Side-chain substitutions in a minibinder against bacterial glutaredoxin

The target was a bacterial glutaredoxin, a member of a family of small thiol-disulfide exchange proteins.

Target sequence: MRQAEVVVYLSRSCFYCIRAKHLLHNKGVSYASIIVDSDPALWDEMEARSGRSTVPQIFIDKHPIGGFSDMAELDRQGLLNPLLFPTTD

The starting design was a helical minibinder of 70 residues.

Starting sequence: NNLLSLMSPEMLKFFYEHLKEMGFPLDSEEAYEAFAEMFRQFVKETGYEEPTEEEIREVYEVFIRFQESQ

Computed backbone of the complex, before any changes:
């Protein structure tokens, strides 16, 4: 198994961004943060890639999985770990 | 009012680390504003009454003093 590439778009005053980081930390995954505050180009990039205008937005192996509540639901269903730790076959 | 006690030590750590990642000095208005917005959302999830600005200022002062003592 490998760890997938994880990218999180986030902002400074975003409680659910903290929730997302906490969940990923508990999975033992590394992730990159893209801080969108005061940079319209990064905000536009997030919207173009996710189809959403809110933070956080989480990408796993470049696939948009949604915000914190979407990621938490995947985790509740046992579907998040296979996305985070895909097989290398 | 001991609103800070609503937060687990783990959540306090993540609040602190998030503020540090944003790069504002903890005594700045920018850091306070970010904290205040996140704290209101946290309190809303707990079902506790929305805190006043004065209450949040007091919580923040205790919060940064605690972190500085670590």
């Amino acid at each position: 198994m490998r760890q997938a590439e994880v990218v999180v778009y986030l902002s400074r005053s975003c409680f659910y961004c903290i929730r997302a980081k906490h969940l990923l930390h508990n999975k033992g995954v590394s992730y990159a943060s893209i801080i969108v505050d005061s940079d319209p180009a990064l905000w536009d990039e997030m919207e173009a890639r996710s189809g959403r205008s809110t933070v956080p937005q989480i990408f796993i192996d470049k696939h948009p999985i949604g915000g914190f509540s979407d990621m938490a639901e995947l985790d509740r269903q046992g579907l998040l770990n296979p996305l985070l730790f895909p097989t290398t076959d | 009012n001991n609103l800070l006690s609503l937060m687990s030590p783990e959540m306090l750590k993540f609040f602190y680390e998030h503020l540090k990642e944003m790069g504002f000095p903890l005594d700045s208005e920018e850091a306070y504003e970010a904290f205040a917005e996140m704290f209101r959302q946290f309190v809303k999830e707990t079902g506790y009454e929305e805190p006043t600005e004065e209450e949040i200022r007091e919580v923040y002062e205790v919060f940064i003093r605690f972190q500085e003592s670590q």

The site comprised the target's Ser11–Cys14 loop, the following helix with Phe15, Tyr16, Ile18, Lys21 and His22, and strand residues Leu10, Ser33 and Ile35. The binder faced it with its first two helices and the loop between them. All structures and binding outcomes here were computational estimates, with none measured in an experiment. Each trial was built on, and compared with, the best design up to that point, called the parent.

Trial 1. Glu37→Leu, Met38→Ala, Phe42→Leu and Glu45→Arg together reduced predicted binding sharply, leaving no reliable pose. In the parent, binder Met38 had covered target Ser13, Cys14, Phe15 and Ile18, a span alanine could hardly fill. Binder Glu45 had formed a salt bridge with target Arg19, so arginine there may also have brought like charges together. The starting design remained the parent.

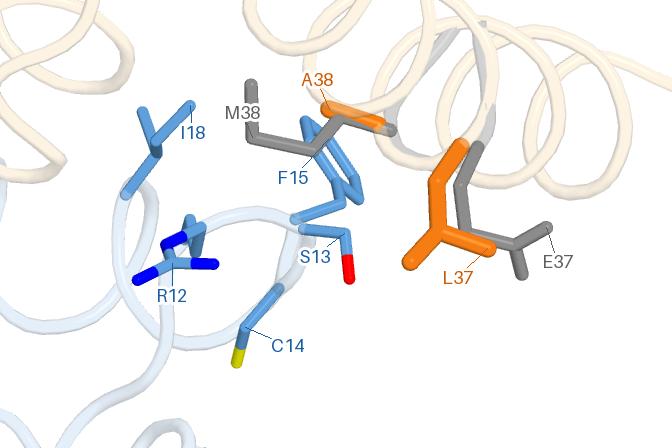
Met38→Ala and Glu37→Leu are overlaid on the parent's pose near target Ser13, Cys14, Phe15 and Ile18, with old side chains gray, new ones orange and target residues blue. These views use one predicted model apiece and draw its polar contacts as dashes; the discussion ignores those that don't recur across predictions.

Trial 2. With Phe14→Leu and Phe42→Met, computed binding went up greatly. Binder Phe14 had lain against target Lys21, His22 and His25, whereas leucine touched Ile18 and His22. Met42 kept its predecessor's contact with target Phe15. Elsewhere, binder Met22 reached target Leu10 and binder Gln41 gained a hydrogen bond to the target's Ser13 backbone, although binder Glu10 stopped packing against target His22. Replacing two rigid rings may have let the helices settle better. Both substitutions were carried forward.

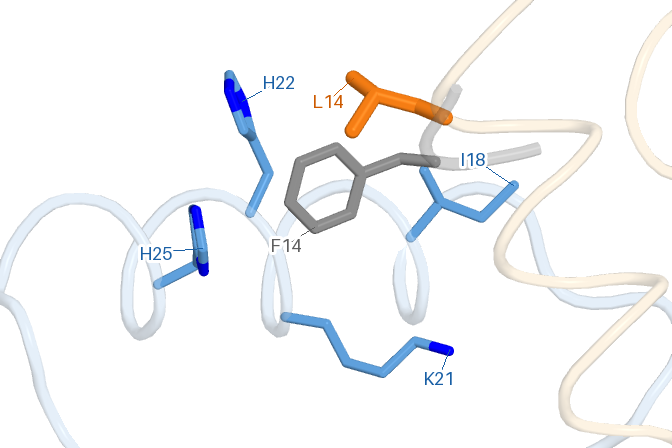
Phe14→Leu is shown with target Ile18, Lys21, His22 and His25.

Trial 3. Met38→Phe and Met42→Phe caused a steep fall in predicted affinity, and the complex could not be modelled with confidence. Both methionines had touched target Phe15, with Met38 also fitting against Ser13, Cys14 and Ile18. Two bulky rings probably crowded a space that flexible chains had accommodated. Neither was kept.

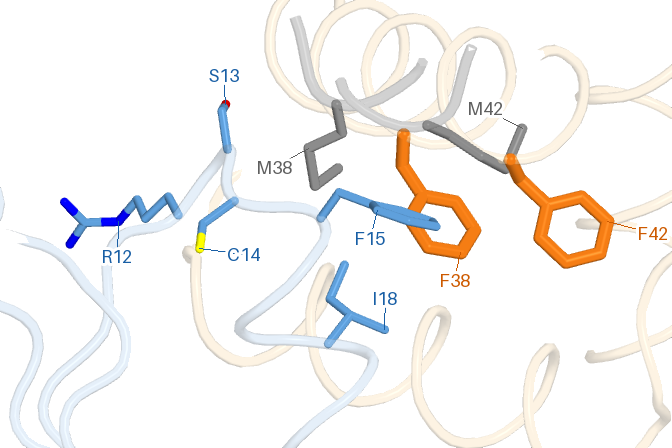
Met38→Phe and Met42→Phe are shown near target Ser13, Cys14, Phe15 and Ile18.

Trial 4. Predicted binding was reduced by His18→Ala, Glu21→Asp, Met38→Leu and Gln41→Phe. The binder took a different pose, with Ala18 against target Phe15 and Arg19, Asp21 paired with Arg19 instead of Lys21, Leu38 on His22, and Phe41 along Ile18, Lys21, His22 and His25. Binder His18 and Gln41 had made hydrogen bonds to the target backbone at Ser11, Arg12, Ser13 and Phe15. Their replacements lacked polar side chains, which may have freed the binder to shift. The parent stood.

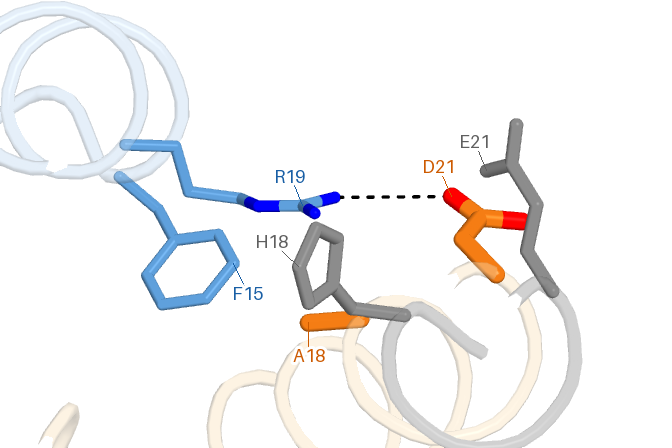
His18→Ala and Glu21→Asp are shown near target Phe15 and Arg19, with the parent overlaid on the new pose.

Trial 5. Phe15→Tyr and Met42→Leu in the binder sent computed binding far down, with no trustworthy pose. Binder Phe15 had rested on the target's own Phe15 and on Ile18. Tyrosine may have pushed a hydroxyl into this nonpolar contact, or branched leucine may have fitted target Phe15 less well than methionine. The pair was dropped.

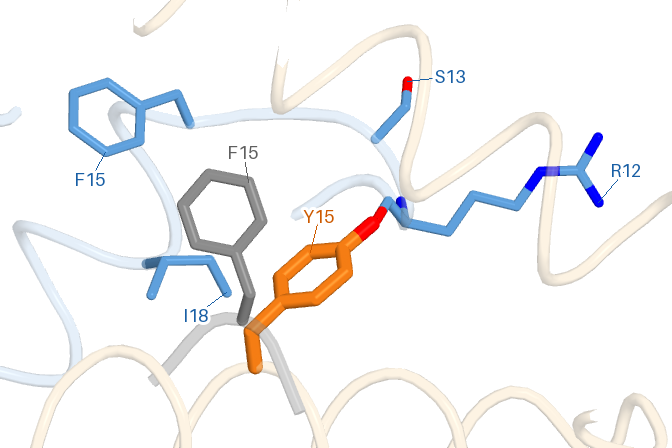
Binder Phe15→Tyr is shown near target Arg12, Ser13, Phe15 and Ile18.

Trial 6. After Glu21→His and Phe24→Ile, predicted affinity fell heavily and the binder's placement became uncertain. Binder Glu21 had formed a salt bridge with target Lys21 and a hydrogen bond with Ser33, while binder Phe24 lay against target Arg12. Histidine lacked the negative charge, and isoleucine lacked the flat face that suits arginine. Either loss could have mattered, and both substitutions were discarded.

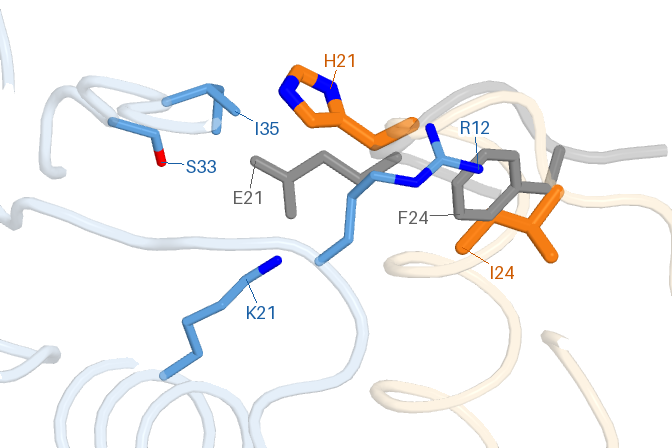
Glu21→His and Phe24→Ile are shown near target Arg12, Lys21, Ser33 and Ile35.

Trial 7. Met11→Leu and Leu14→Gln lowered computed binding. Binder Met11 had packed against target Phe15, which the shorter leucine only grazed. Gln14 stayed against target His22 and added a hydrogen bond to it, but lost the contact with Ile18. The new bond apparently did not repay the lost nonpolar packing, and the parent was retained.

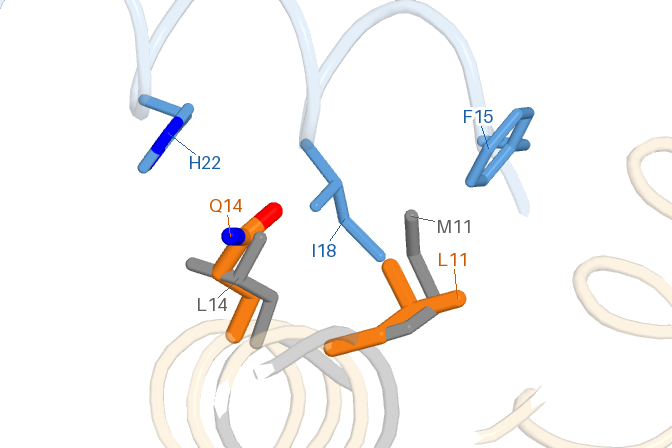
Leu14→Gln and Met11→Leu are shown with target Phe15, Ile18 and His22.

Trial 8. The combination Ala34→Trp, Glu37→Tyr, Met38→Glu and Gln41→Glu greatly reduced predicted binding, and no dependable complex emerged. Glu38 put a charge where methionine had met target Phe15 and Ile18, and Glu41 removed the amide of a residue that had bonded to the target backbone. The large rings at binder positions 34 and 37 may also have crowded target Ser13. None was adopted.

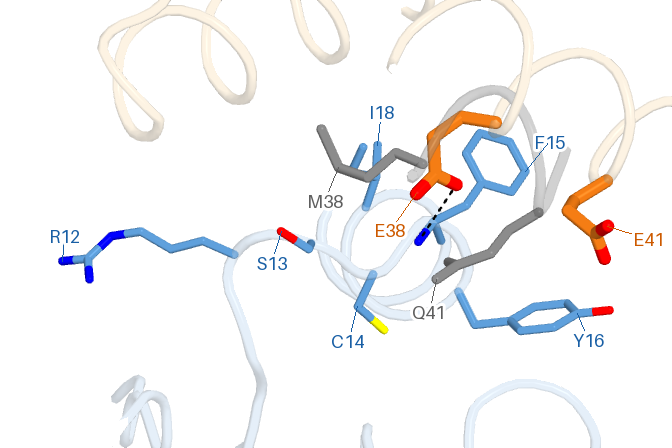
Met38→Glu and Gln41→Glu are shown near target Ser13, Cys14, Phe15 and Ile18.

Trial 9. Predicted affinity rose with Glu37→Arg and Met38→Ile. Binder Arg37 kept the packing against target Ser13 and added a hydrogen bond to it. Ile38 covered the same four target residues as methionine, perhaps with less flexibility to lose on binding. Binder Met22 also gained a backbone hydrogen bond to target Arg12. Against this, binder Leu14 and Phe15 lost touch with target Ile18, and binder His18 lost its bond to the target's Ser11 backbone. This variant became the parent.

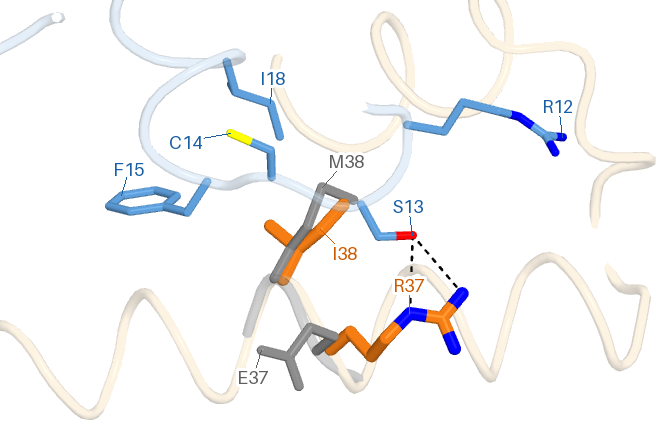
Met38→Ile and Glu37→Arg are shown with target Ser13, Cys14, Phe15 and Ile18.

Trial 10. Glu33→Arg, Glu45→Ala, Thr46→Glu and Ile64→Val improved predicted binding. Only position 45 was in steady contact with the target. There, glutamate had touched and hydrogen-bonded to target Tyr16, whereas alanine nestled against both Phe15 and Tyr16. Binder Leu14 also regained target Ile18. A small nonpolar group may have suited the two rings, but indirect effects of the other substitutions could not be excluded. All four were carried forward.

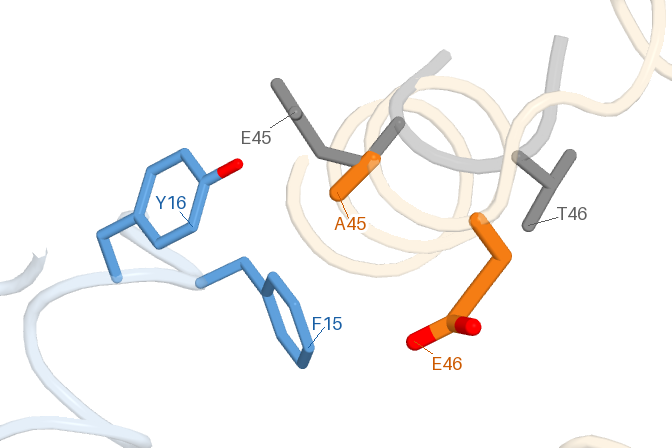
Glu45→Ala and Thr46→Glu are shown with target Phe15 and Tyr16.

Trial 11. Computed binding dropped steeply with Glu10→Val, Ala34→Leu, Arg37→Tyr and Ala45→Glu, and no pose was convincing. Valine could not reproduce the hydrogen bond from binder Glu10 to target His22, while Leu34 and Tyr37 brought bulky groups near target Ser13. Glutamate at 45 had been tolerated in earlier parents, so its return alone seemed an unlikely explanation. The set was rejected.

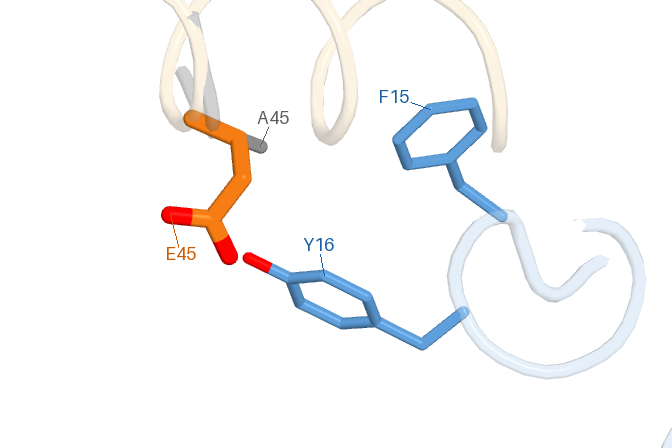
Ala45→Glu is overlaid on the parent's pose near target Phe15 and Tyr16.

Trial 12. Glu10→Asp and Ile38→Arg produced a large fall in predicted affinity, without a credible pose. Binder Ile38 had sat against target Ser13, Cys14, Phe15 and Ile18, a largely nonpolar patch that probably could not house a long, charged side chain. Aspartate may also have been too short to reach target His22. The parent was unchanged.

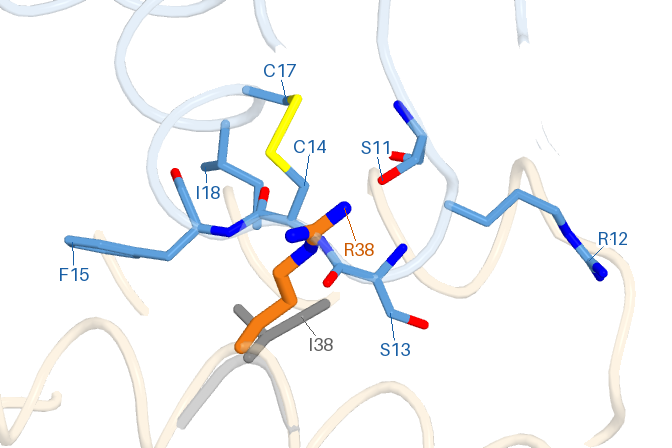
Ile38→Arg is overlaid on the parent's pose near target Ser13, Cys14, Phe15 and Ile18.

Trial 13. With His18→Phe, Met22→Leu, Glu46→Thr and Gln67→Tyr, predicted binding was much reduced and the docking was unresolved. Binder His18 had hydrogen-bonded to target Lys21 and the Arg12 backbone, which phenylalanine's ring could not do. Leucine may have lacked the reach of binder Met22 across target Leu10, Arg12 and Ile35. Positions 46 and 67 had made no lasting target contact. Nothing was carried forward.

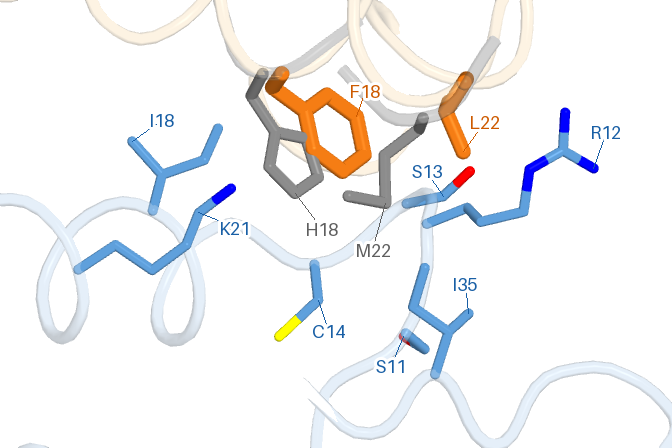
His18→Phe and Met22→Leu are overlaid on the parent's pose near target Arg12, Ile18, Lys21 and Ile35.

Trial 14. Glu21→Pro and Ala45→Met drove computed binding far down, leaving the binder without a secure position. Proline removed the carboxylate that had paired with target Lys21 and probably distorted the binder's first helix. Methionine may have overfilled alanine's place beside target Phe15 and Tyr16, though proline alone could have accounted for the result. Both were set aside.

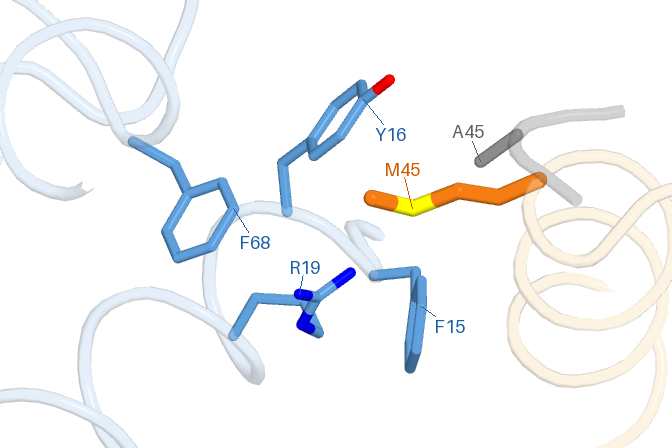
Ala45→Met is shown near target Phe15, Tyr16, Arg19 and Phe68.

Trial 15. Predicted affinity fell markedly after Ala34→Val and Gln41→Ser. Binder Ser41 kept the hydrogen bond to the target's Phe15 backbone, but lost glutamine's bond to the Ser13 backbone and its packing against Phe15. Val34 lost alanine's faint contact with target Ser13. Farther away, the binder's Glu10, Leu14 and His18 let go of target His22, Ile18 and Lys21, respectively, suggesting that the disturbance had spread across the interface. The parent was kept.

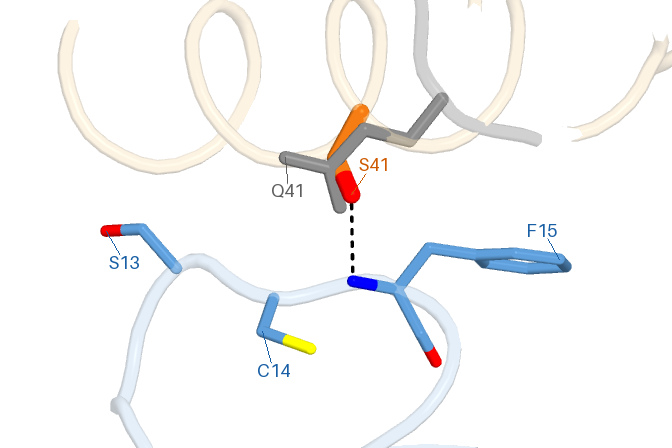
Gln41→Ser is shown with target Ser13, Cys14 and Phe15.

Trial 16. Leu14→Val, Phe15→Met, Phe24→Ile and Gln41→Lys greatly reduced computed binding. Binder Val14 left target Ile18 to lie against Lys21, His22 and His25, and Met15 moved from target Phe15 to Ile18. Ile24 still touched target Arg12, while Lys41 packed against target Phe15 but lost both backbone hydrogen bonds. The binder also gave up contacts from Glu10 to His22, Met11 to Phe15 and Ile38 to Cys14. Regained hydrogen bonds to target Ser11 and Ser33 apparently did not compensate, and the variant was dropped.

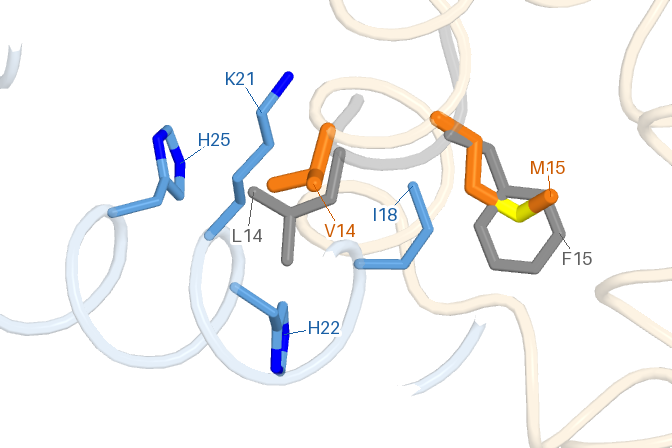
Leu14→Val and binder Phe15→Met are shown near target Ile18, Lys21, His22 and His25, with the parent overlaid on the new pose.

Trial 17. Leu14→Ala and Met22→Arg lowered predicted binding sharply, and no reliable arrangement was found. Alanine was probably too small to span target Ile18 and His22. Arg22 placed a positive charge where methionine had met nonpolar target Leu10 and Ile35, and where target Arg12 could repel it. Neither was retained.

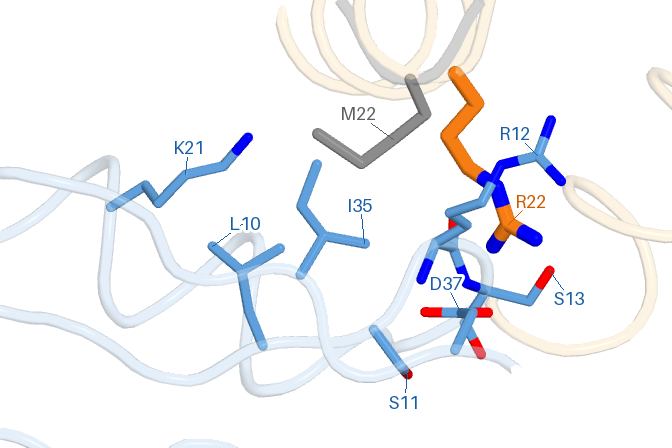
Met22→Arg is overlaid on the parent's pose near target Leu10, Arg12, Lys21 and Ile35.

The best design came from trial 10 and carried Phe14→Leu, Glu33→Arg, Glu37→Arg, Met38→Ile, Phe42→Met, Glu45→Ala, Thr46→Glu and Ile64→Val. Its interface was modelled with confidence, and its predicted binding was greatly improved over the start.

Final sequence: NNLLSLMSPEMLKLFYEHLKEMGFPLDSEEAYRAFARIFRQMVKAEGYEEPTEEEIREVYEVFVRFQESQ

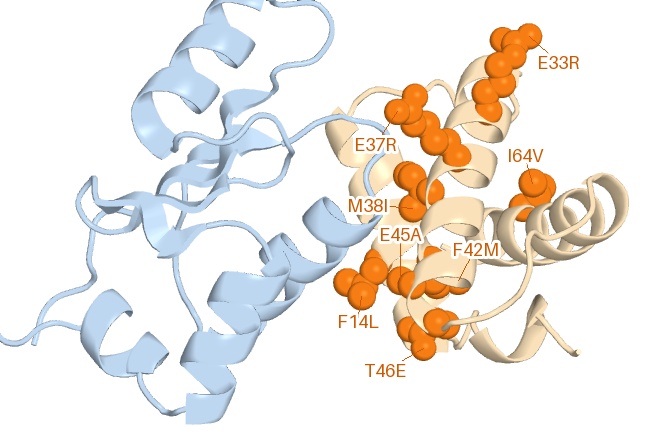
The whole final complex is shown with the target pale blue, the binder pale orange and the side chains that differ from the start as orange spheres.

Because substitutions always came in groups, preferences at single positions remained inferences. The predictions favored a close-fitting nonpolar surface around target Phe15, formed by binder Met11, Phe15, Ile38, Met42 and Ala45. They also favored binder Leu14 against target Ile18 and His22, Met22 across Leu10, Arg12 and Ile35, and Phe24 beside Arg12.

Around that core, the predictions favored binder His18 and Gln41 as hydrogen-bond partners for the target backbone, Glu21 opposite target Lys21, Glu10 at target His22 and Arg37 at target Ser13. They weighed against designs with a charged, aromatic or very small residue at binder position 38, anything larger than alanine at 34, or proline or a lost negative charge at 21. Above all, the predictions favored keeping the backbone hydrogen bonds from positions 18 and 41 while covering target Phe15 and Ile18 without crowding them.